Engineer: The target is an AraC family transcriptional regulator, possibly just one domain of it. Where is the site?

Analyst: It spans helix residues R33, S42, A43, R46, S47, Q53, S54, R69 and Q70, and loop residues S38, T39, S40, S52, S67 and D74. All structures and binding outcomes here are computed, not measured.

Engineer: The target sequence is: MSRTSFTLKFKEKVAVFAIEYLTRWRMTVAGDRLVNSSTSVSAIARSLGYESQSAFSAAFKRVKGCSPRQYGPDGQSVGGAALVN

The starting antibody Fv is: VH: EVQLQESGPSLVKPSQTLSLTCSVTGDSITSDDWSWIRKFPGNKLEYMGYIFGDGYTNYHPSLKSRISITRDTSKNQYYLQLNSVTTEDTATYYCASEESLVWGAGTTVTVSS VL: DIVLTQSPATLSVTPGDSVSLSCRASQSVEDNLHWYQQKSHESPRLLIKYASTLASGIPSRFSGSGSGTDFTLSINSVETEDFGMYFCQQDYTNTQTFGGGTKLEIK

Computed backbone of the complex, before any changes:
């Protein structure tokens, strides 16, 4: 096993952990803002560097288990009718 | 390219329910968030609310007791209902995409006896 | 609600002039501020998103600047198709709001 091969594998694993940690931290910050402010999902996604609301919402749902819109106080509107279409 | 078109009655009597349809082409309504906006005589714009791609809604606080926004994903349409209208609800109503920021052409609704 | 104040209300110019339109927010909206053009009998047309990003298909004579509370739409060398209404929109808060508009008209 070469030193170069070991170094590349180590750097890859560290980068994955760092990306995952940053993502979880960002979703924690986003969740706090959704609960504690009137800031829109669009503005939160923008401030966290997401290019679209859809990209942010997918990441948030993966980490928090529900959409940003369901997480904050503005997400508790008409439940059953909205879910049915 | 997403396109939106409003349809519905041009005249509604006071105390009735205003019902409008937004037909969306060029994108699925489940892949964006969709709003209703109105422009009053005198050119004042009011954001009424929106329906998210996952079906949840958010409404302007002043309209919360009277407004309902719904959708039919099989028709690729979303809808506005505004209950108990008065002459103050006379406006041009627009539907719009929240991510692409594209608007429909608008439909003018007059509320009068 | 965040109030957006646009000035001037009307701006009369000759084609070829360069102009600036102002939108001022009552509190910070960061860069969540968008600019639209609306001509008679047409849909509003997005010009600038997020304060300074030119929308697809919009001529480069349009530009936007500002952040926080003070925003400017600039038109370099106005063309005859540019006459019409211009308004700003903030979507920083869930209760989105619009400016009152600036009418750009020929001299």
């Amino acid at each position: 096993m070469s030193r170069t091969s070991f170094t590349l594998k180590f750097k890859e694993k560290v980068a994955v952990f760092a990306i995952e940690y940053l993502t979880r931290w960002r979703m924690t910050v986003a969740g706090d803002r959704l609960v504690n402010s009137s800031t829109s999902v669009s503005a939160i996604a923008r401030s966290l560097g997401y290019e679209s609301q859809s990209a942010f919402s997918a990441a948030f749902k993966r980490v928090k288990g529900c959409s940003p819109r369901q997480y904050g106080p503005d997400g508790q509107s008409v439940g059953g009718a909205a879910l049915v279409n | 390219e997403v396109q939106l078109q409003e349809s519905g009655p041009s005249l509604v009597k006071p105390s009735q329910t205003l019902s409008l349809t937004c037909s969306v082409t060029g994108d699925s309504i489940t892949s964006d968030d969709w709003s209703w906006i109105r422009k009053f005589p005198g050119n004042k714009l009011e954001y009424m609310g929106y329906i998210f791609g996952d079906g949840y809604t958010n409404y302007h606080p002043s309209l919360k007791s009277r407004i309902s926004i719904t959708r039919d994903t099989s028709k690729n349409q979303y809808y506005l209902q505004l209950n108990s209208v008065t002459t103050e609800d006379t406006a041009t109503y627009y539907c719009a995409s929240e991510e692409s920021l594209v608007w429909g052409a608008g439909t003018t609704v007059t509320v009068s006896s | 609600d965040i109030v957006l104040t646009q000035s001037p209300a009307t701006l009369s110019v000759t084609p070829g002039d360069s102009v600036s339109l102002s939108c001022r927010a009552s509190q910070s909206v960061e860069d969540n501020l968008h600019w639209y053009q609306q001509k008679s009998h047409e849909s509003p047309r997005l010009l600038i998103k997020y304060a300074s990003t030119l929308a697809s298909g919009i001529p480069s004579r349009f530009s936007g600047s500002g952040s926080g509370t003070d925003f400017t739409l600039s038109i370099n060398s106005v063309e005859t198709e540019d006459f019409g209404m211009y308004f700003c929109q903030q979507d920083y808060t869930n209760t989105q709001t619009f400016g009152g508009g600036t009418k750009l008209e020929i001299k």

Numbering is sequential along each chain. HC and LC mark the antibody's heavy and light chains, and unprefixed residues are the target's. Which is expected to bind more strongly, HC D54Y + HC T57Q or the starting design?

Analyst: The starting design is predicted to be stronger. In CDR-H2, HC D54 only grazes S67, while HC T57 hydrogen-bonds to S77. The mutant has no reliable pose, so the cause is unclear.

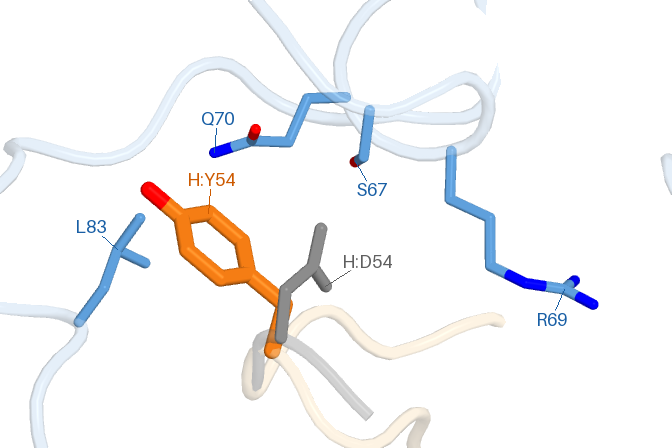
HC D54Y near S67, R69 and Q70, with the old side chain gray, the new one orange and target residues blue. These views use one predicted model apiece and draw its polar contacts as dashes; the text follows the consensus of the predictions, so the two can differ.

Engineer: Does HC E99I + LC N94M increase binding, decrease it or leave it unchanged?

Analyst: Predicted binding decreases sharply. HC E99 in CDR-H3 hydrogen-bonds to S54, and LC N94 in CDR-L3 to D74 and the S38 backbone. The mutant cannot be placed confidently, but hydrophobic side chains plausibly suit these polar partners poorly.

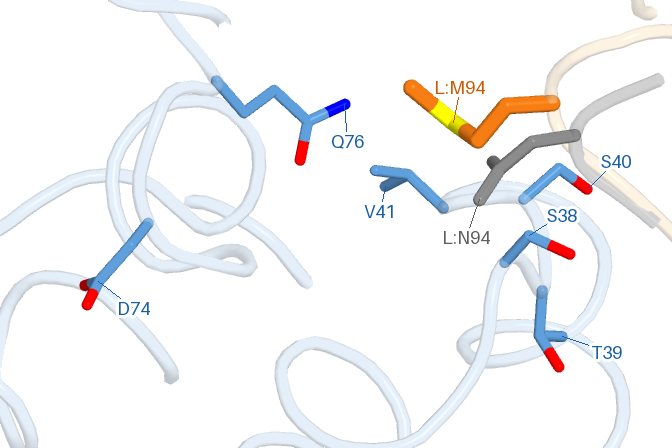
LC N94M beside S38, S40 and D74.

Engineer: What happens when the binder carries HC S31T + HC F52W?

Analyst: Predicted binding improves, making this the running best. HC 31 in CDR-H1 just brushes S54 either way. In CDR-H2, HC F52 rests against R69, and the larger tryptophan also reaches S57. HC D33 gains packing against R69 too. The broader ring may help, though neither mutation is isolated.

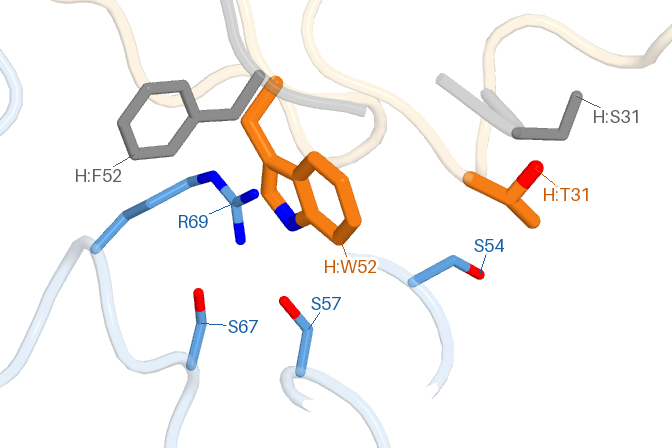
HC F52W + HC S31T with S54, S57 and R69.

Engineer: How does HC N58R + LC Y50W alter recognition?

Analyst: Modelled recognition improves, and both mutations carry forward. HC 58 in CDR-H2 has no lasting contact before or after, and either ring at LC 50 in CDR-L2 lies against R46. LC N32 even loses a hydrogen bond to S42, so the contacts don't explain the gain.

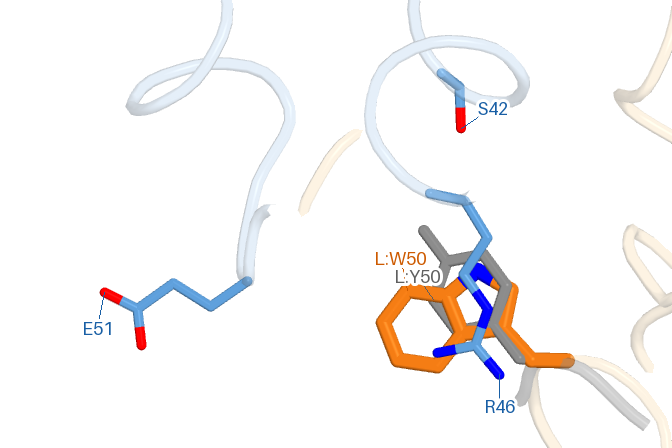
LC Y50W near S42, R46 and E51.

Engineer: Does HC D32S + HC D33Y bind more strongly than the running best?

Analyst: No, predicted binding weakens greatly. In CDR-H1, HC 32 stays marginal. HC D33 forms a salt bridge with R69 and a hydrogen bond with Q53. Tyrosine trades these for a hydrogen bond to S57 and packing against all three, and may be too bulky here.

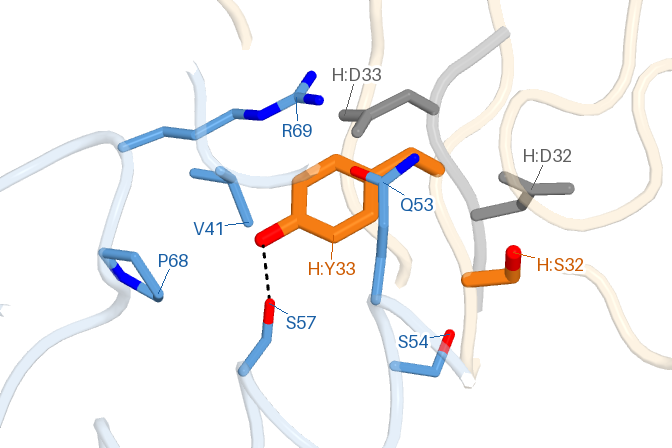
HC D33Y + HC D32S with Q53, S54, S57 and R69.

Engineer: What happens to binding in the HC E99I + LC N94L mutant?

Analyst: It is expected to go far down. In the running best, HC E99 hydrogen-bonds to S52 and S54, and LC N94 to the S38 backbone. No dependable pose emerges, but neither new side chain can form hydrogen bonds.

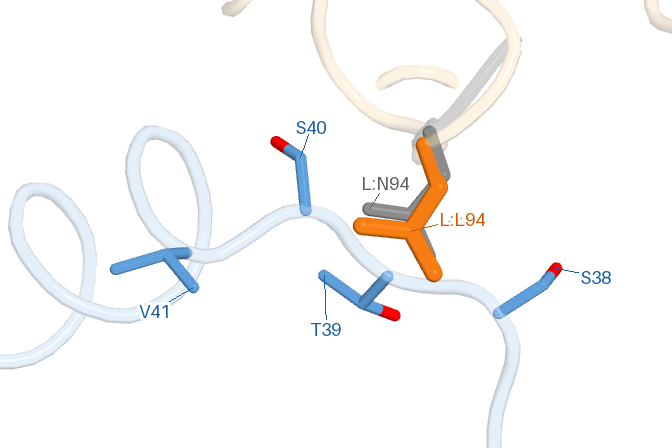
LC N94L beside S38, T39 and S40.

Engineer: Which is stronger, HC E99L + LC T93Y or the running best?

Analyst: The running best, by a wide predicted margin. Leucine keeps none of the contacts of HC E99. In CDR-L3, tyrosine at LC 93 turns a glancing touch into packing against S38, and the pose shifts. With LC N94 retained this time, suspicion of HC 99 grows.

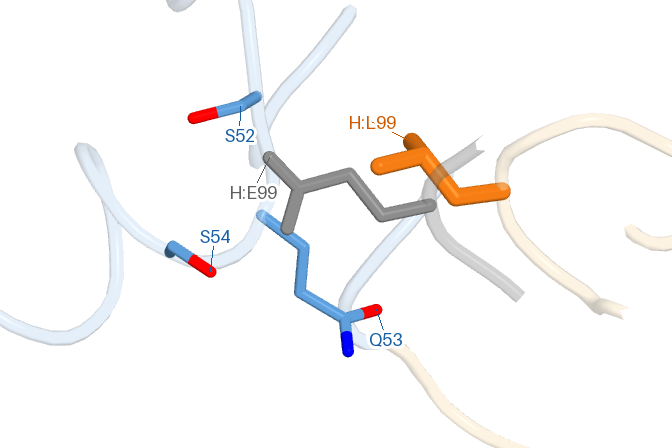
HC E99L facing S52, Q53 and S54.

Engineer: How would you classify the effect of HC E98Y + LC Y92W?

Analyst: As a large predicted decrease. HC E98 in CDR-H3 skims Q53, whereas tyrosine packs against Q53 and S42. Tryptophan at LC 92 in CDR-L3 keeps the contacts with T39, S40 and A43. The pose moves and HC E99 loses its bond to S52, so added bulk may disturb the fit.

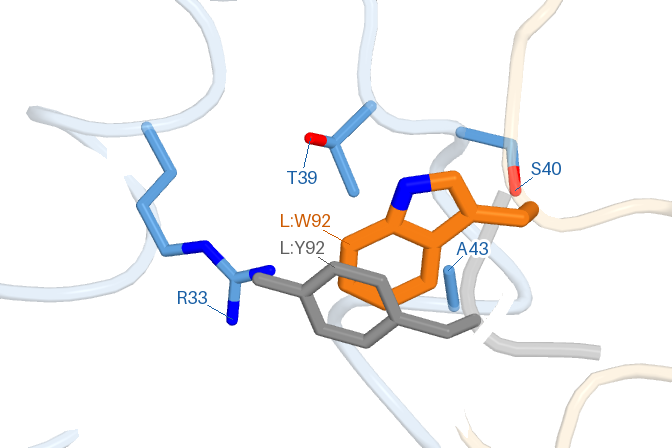
LC Y92W with R33, T39, S40 and A43.

Engineer: What happens when the binder carries HC D33F + HC Y56F?

Analyst: Predicted binding deteriorates badly. HC F33 only packs against Q53, losing the aspartate's hydrogen bond and salt bridge. In CDR-H2, HC F56 still touches R69 but loses Q70 and the hydrogen bond to the R69 backbone. Either bulk at HC 33 or the missing hydroxyl could matter.

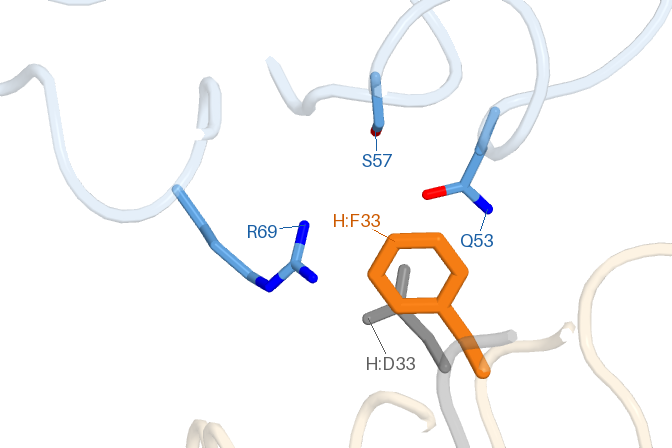
HC D33F near Q53, S57 and R69.

Engineer: How does HC W52Y + LC W50Y alter recognition?

Analyst: Modelled recognition is about the same, and the running best stays. HC Y52 keeps R69 but not S57, LC Y50 keeps R46, and LC N32 regains its bond to S42. Tyrosine, like tryptophan, offers a flat face to an arginine, which may explain the tolerance.

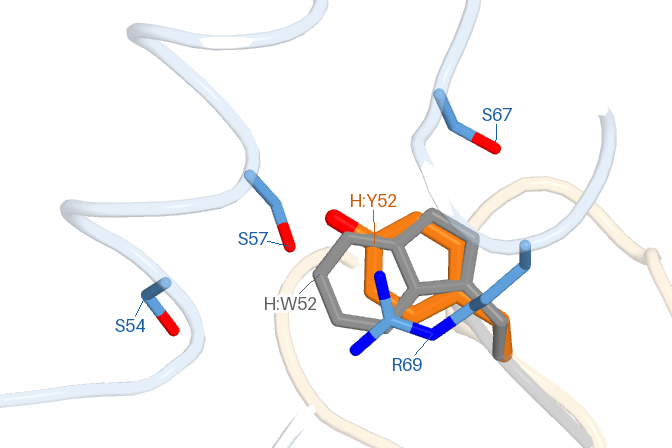
HC W52Y with S57, S67 and R69.

Engineer: Does HC D32Y + HC D33E bring stronger binding?

Analyst: No, predicted binding weakens. HC 32 remains peripheral. The longer HC E33 preserves the R69 salt bridge but drops the bond to Q53, and HC E99 loses its bond to S52. Keeping the charge is apparently not enough.

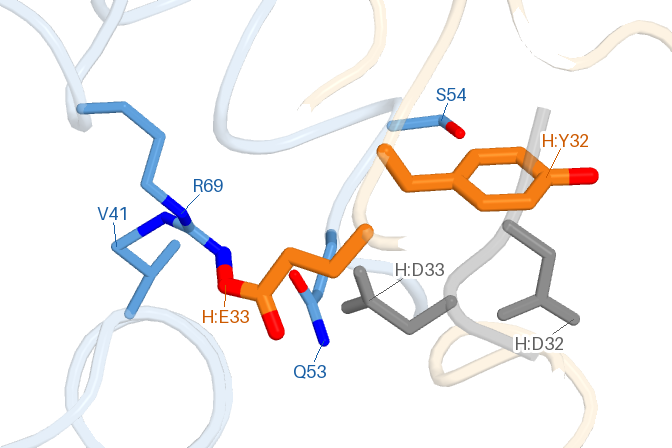
HC D33E + HC D32Y with Q53, S54 and R69.

Engineer: What happens in the LC N32Y + LC N94Y mutant?

Analyst: Predicted binding drops steeply. LC N32 in CDR-L1 packs against A43, and tyrosine adds R46 and hydrogen bonds to A43 and S47. LC Y94 lies against S38 and S40 but loses the side-chain bond to S38. Meanwhile HC E99 loses bonds to the S52 and S54 side chains, so local gains may come at the heavy chain's expense.

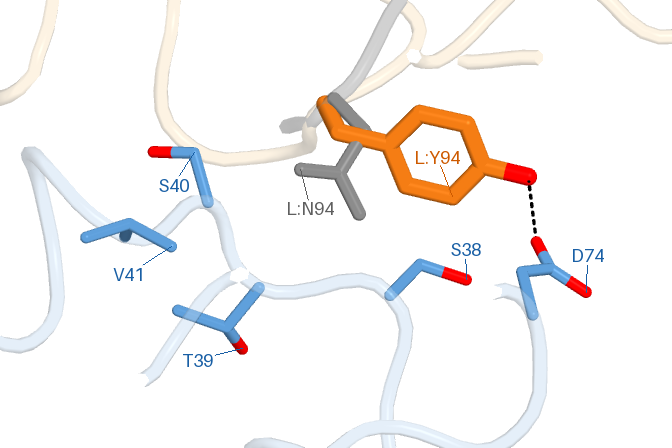
LC N94Y beside S38, S40 and D74.

Engineer: How does HC W52F + LC D31S rank against the running best?

Analyst: The running best is predicted to bind more strongly. HC F52 holds R69 but loses S57. In CDR-L1, serine cannot keep the salt bridge from LC D31 to R46. Since the S57 contact was dispensable with tyrosine, the lost charge is the likelier cause.

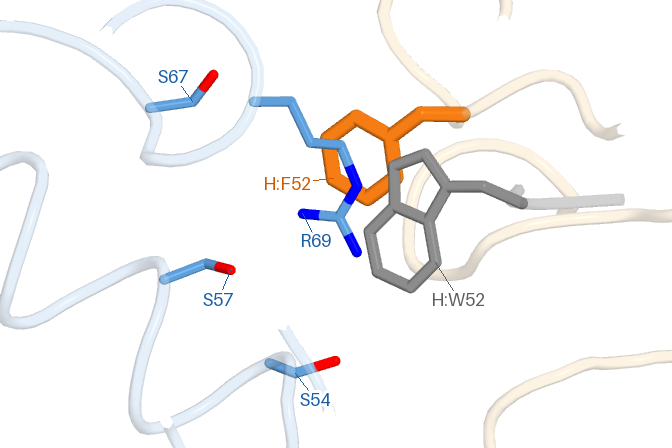
HC W52F with S57, S67 and R69.

Engineer: Is binding increased, decreased or unchanged by HC D33G + LC W50F?

Analyst: Increased, by prediction, and this becomes the running best. Glycine gives up the contacts of HC D33 with Q53 and R69, while LC F50 still covers R46. HC W52 now meets Q53 instead of S57, and LC N32 bonds to S42, though HC E99 loses S52. Smaller residues may let their neighbours settle, and the HC D33 salt bridge appears dispensable.

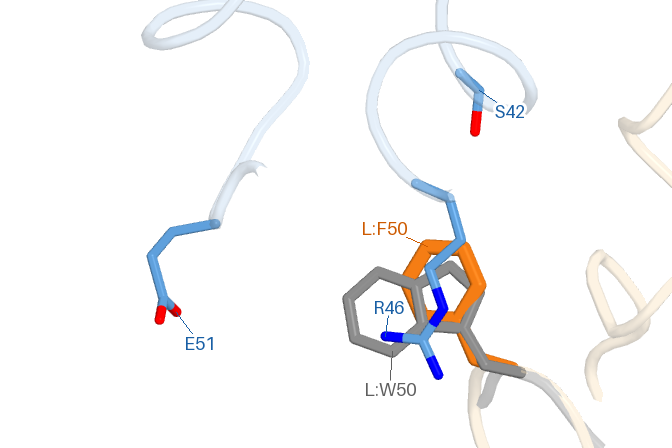
LC W50F near S42, R46 and E51.

Engineer: What happens when the binder carries HC W52Q + LC F50Y?

Analyst: Predicted binding deteriorates severely. HC Q52 touches and hydrogen-bonds to R69 but loses Q53. LC Y50 stays against R46, while LC D31 stops packing there. Tyrosine at LC 50 was tolerated earlier, so losing the HC 52 ring is the more plausible cause.

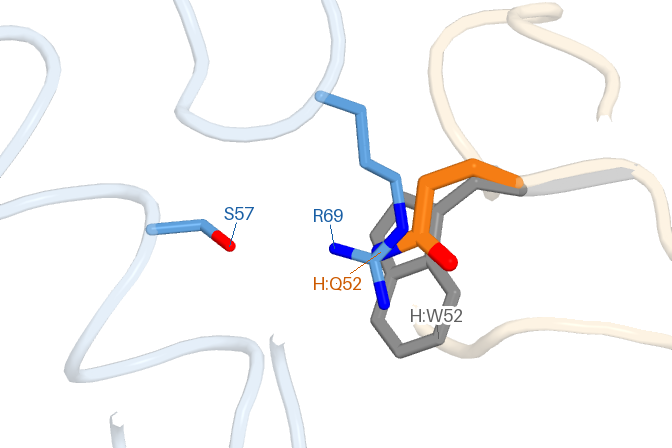
HC W52Q with S57 and R69, the old binder overlaid on the new pose.

Engineer: How does HC Y50L + LC F50W alter recognition?

Analyst: Modelled recognition worsens. HC Y50 in CDR-H2 leans on R69, a contact leucine does not sustain. LC W50 keeps R46, but hydrogen bonds from LC N32 to S42 and from HC E99 to the S54 backbone disappear. Either mutation could contribute.

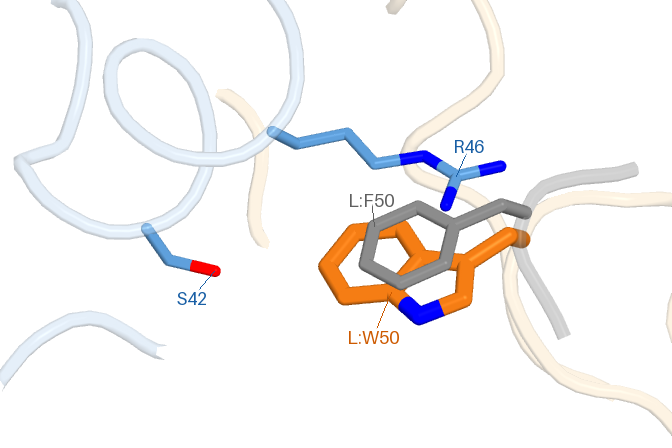
LC F50W beside S42 and R46.

Engineer: Does LC Y92R + LC N94R give stronger binding?

Analyst: No, predicted binding weakens. Backbone bonds to S38 and S40 survive, and the arginines add hydrogen bonds around S37 and T39. However, LC R92 gives up the tyrosine's packing on T39 and A43 and sits near R33, where like charges probably repel.

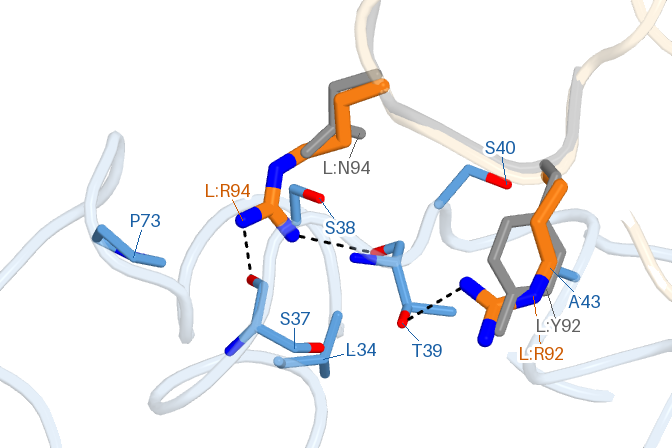
LC N94R + LC Y92R along S37, S38, T39 and S40.

Engineer: What happens in the HC Y50D + HC E99H mutant?

Analyst: Predicted binding goes far down. HC D50 replaces ring packing with a salt bridge to R69, but HC H99 merely rests on S52, losing the glutamate's hydrogen bonds to Q53 and S54. LC N32 and LC D91 also let go of S42. The new salt bridge apparently cannot offset these losses.

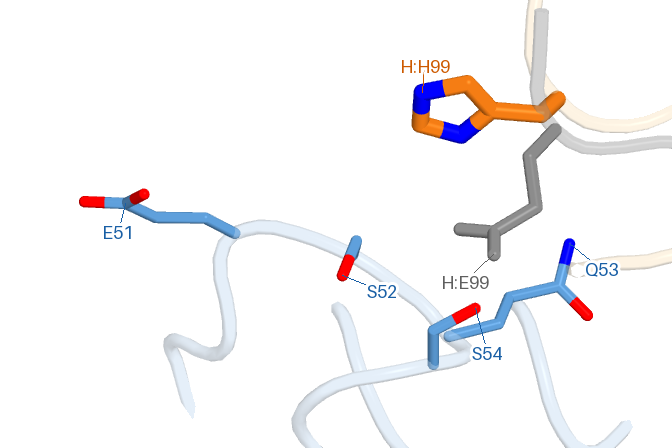
HC E99H near S52, Q53 and S54.

Engineer: Which design is best overall?

Analyst: The one with HC S31T + HC D33G + HC F52W + HC N58R + LC Y50F. It is predicted to bind far better than the start, with moderate confidence in its interface.

Its sequence is: VH: EVQLQESGPSLVKPSQTLSLTCSVTGDSITTDGWSWIRKFPGNKLEYMGYIWGDGYTRYHPSLKSRISITRDTSKNQYYLQLNSVTTEDTATYYCASEESLVWGAGTTVTVSS VL: DIVLTQSPATLSVTPGDSVSLSCRASQSVEDNLHWYQQKSHESPRLLIKFASTLASGIPSRFSGSGSGTDFTLSINSVETEDFGMYFCQQDYTNTQTFGGGTKLEIK

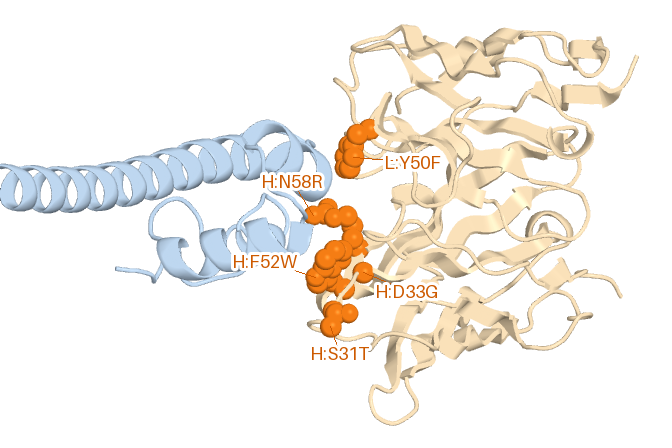
The final complex, with the target pale blue, the binder pale orange and side chains that differ from the start as orange spheres.

Engineer: So what does this target want from a binder?

Analyst: The predictions favor aromatic rings against its arginines: HC Y50, HC W52 and HC Y56 around R69, and LC F50 on R46. Acidic LC D31 also pairs with R46, and HC R58 pairs with D74 in the final model.

They favor polar partners for the serine-rich stretches: HC E99 at Q53 and S54, LC N32 and LC D91 at S42, and LC N94 at S38. LC Y92 covers T39 and A43 while its backbone bonds to S40. At HC 33, the best design has glycine.

The predictions argue against replacing HC E99 or LC N94, enlarging HC 33, removing the rings at HC 50 or HC 52, and placing positive charge near R33. Extra contacts alone often bring no predicted gain. Because every mutant pairs mutations, these single-position preferences remain inferences.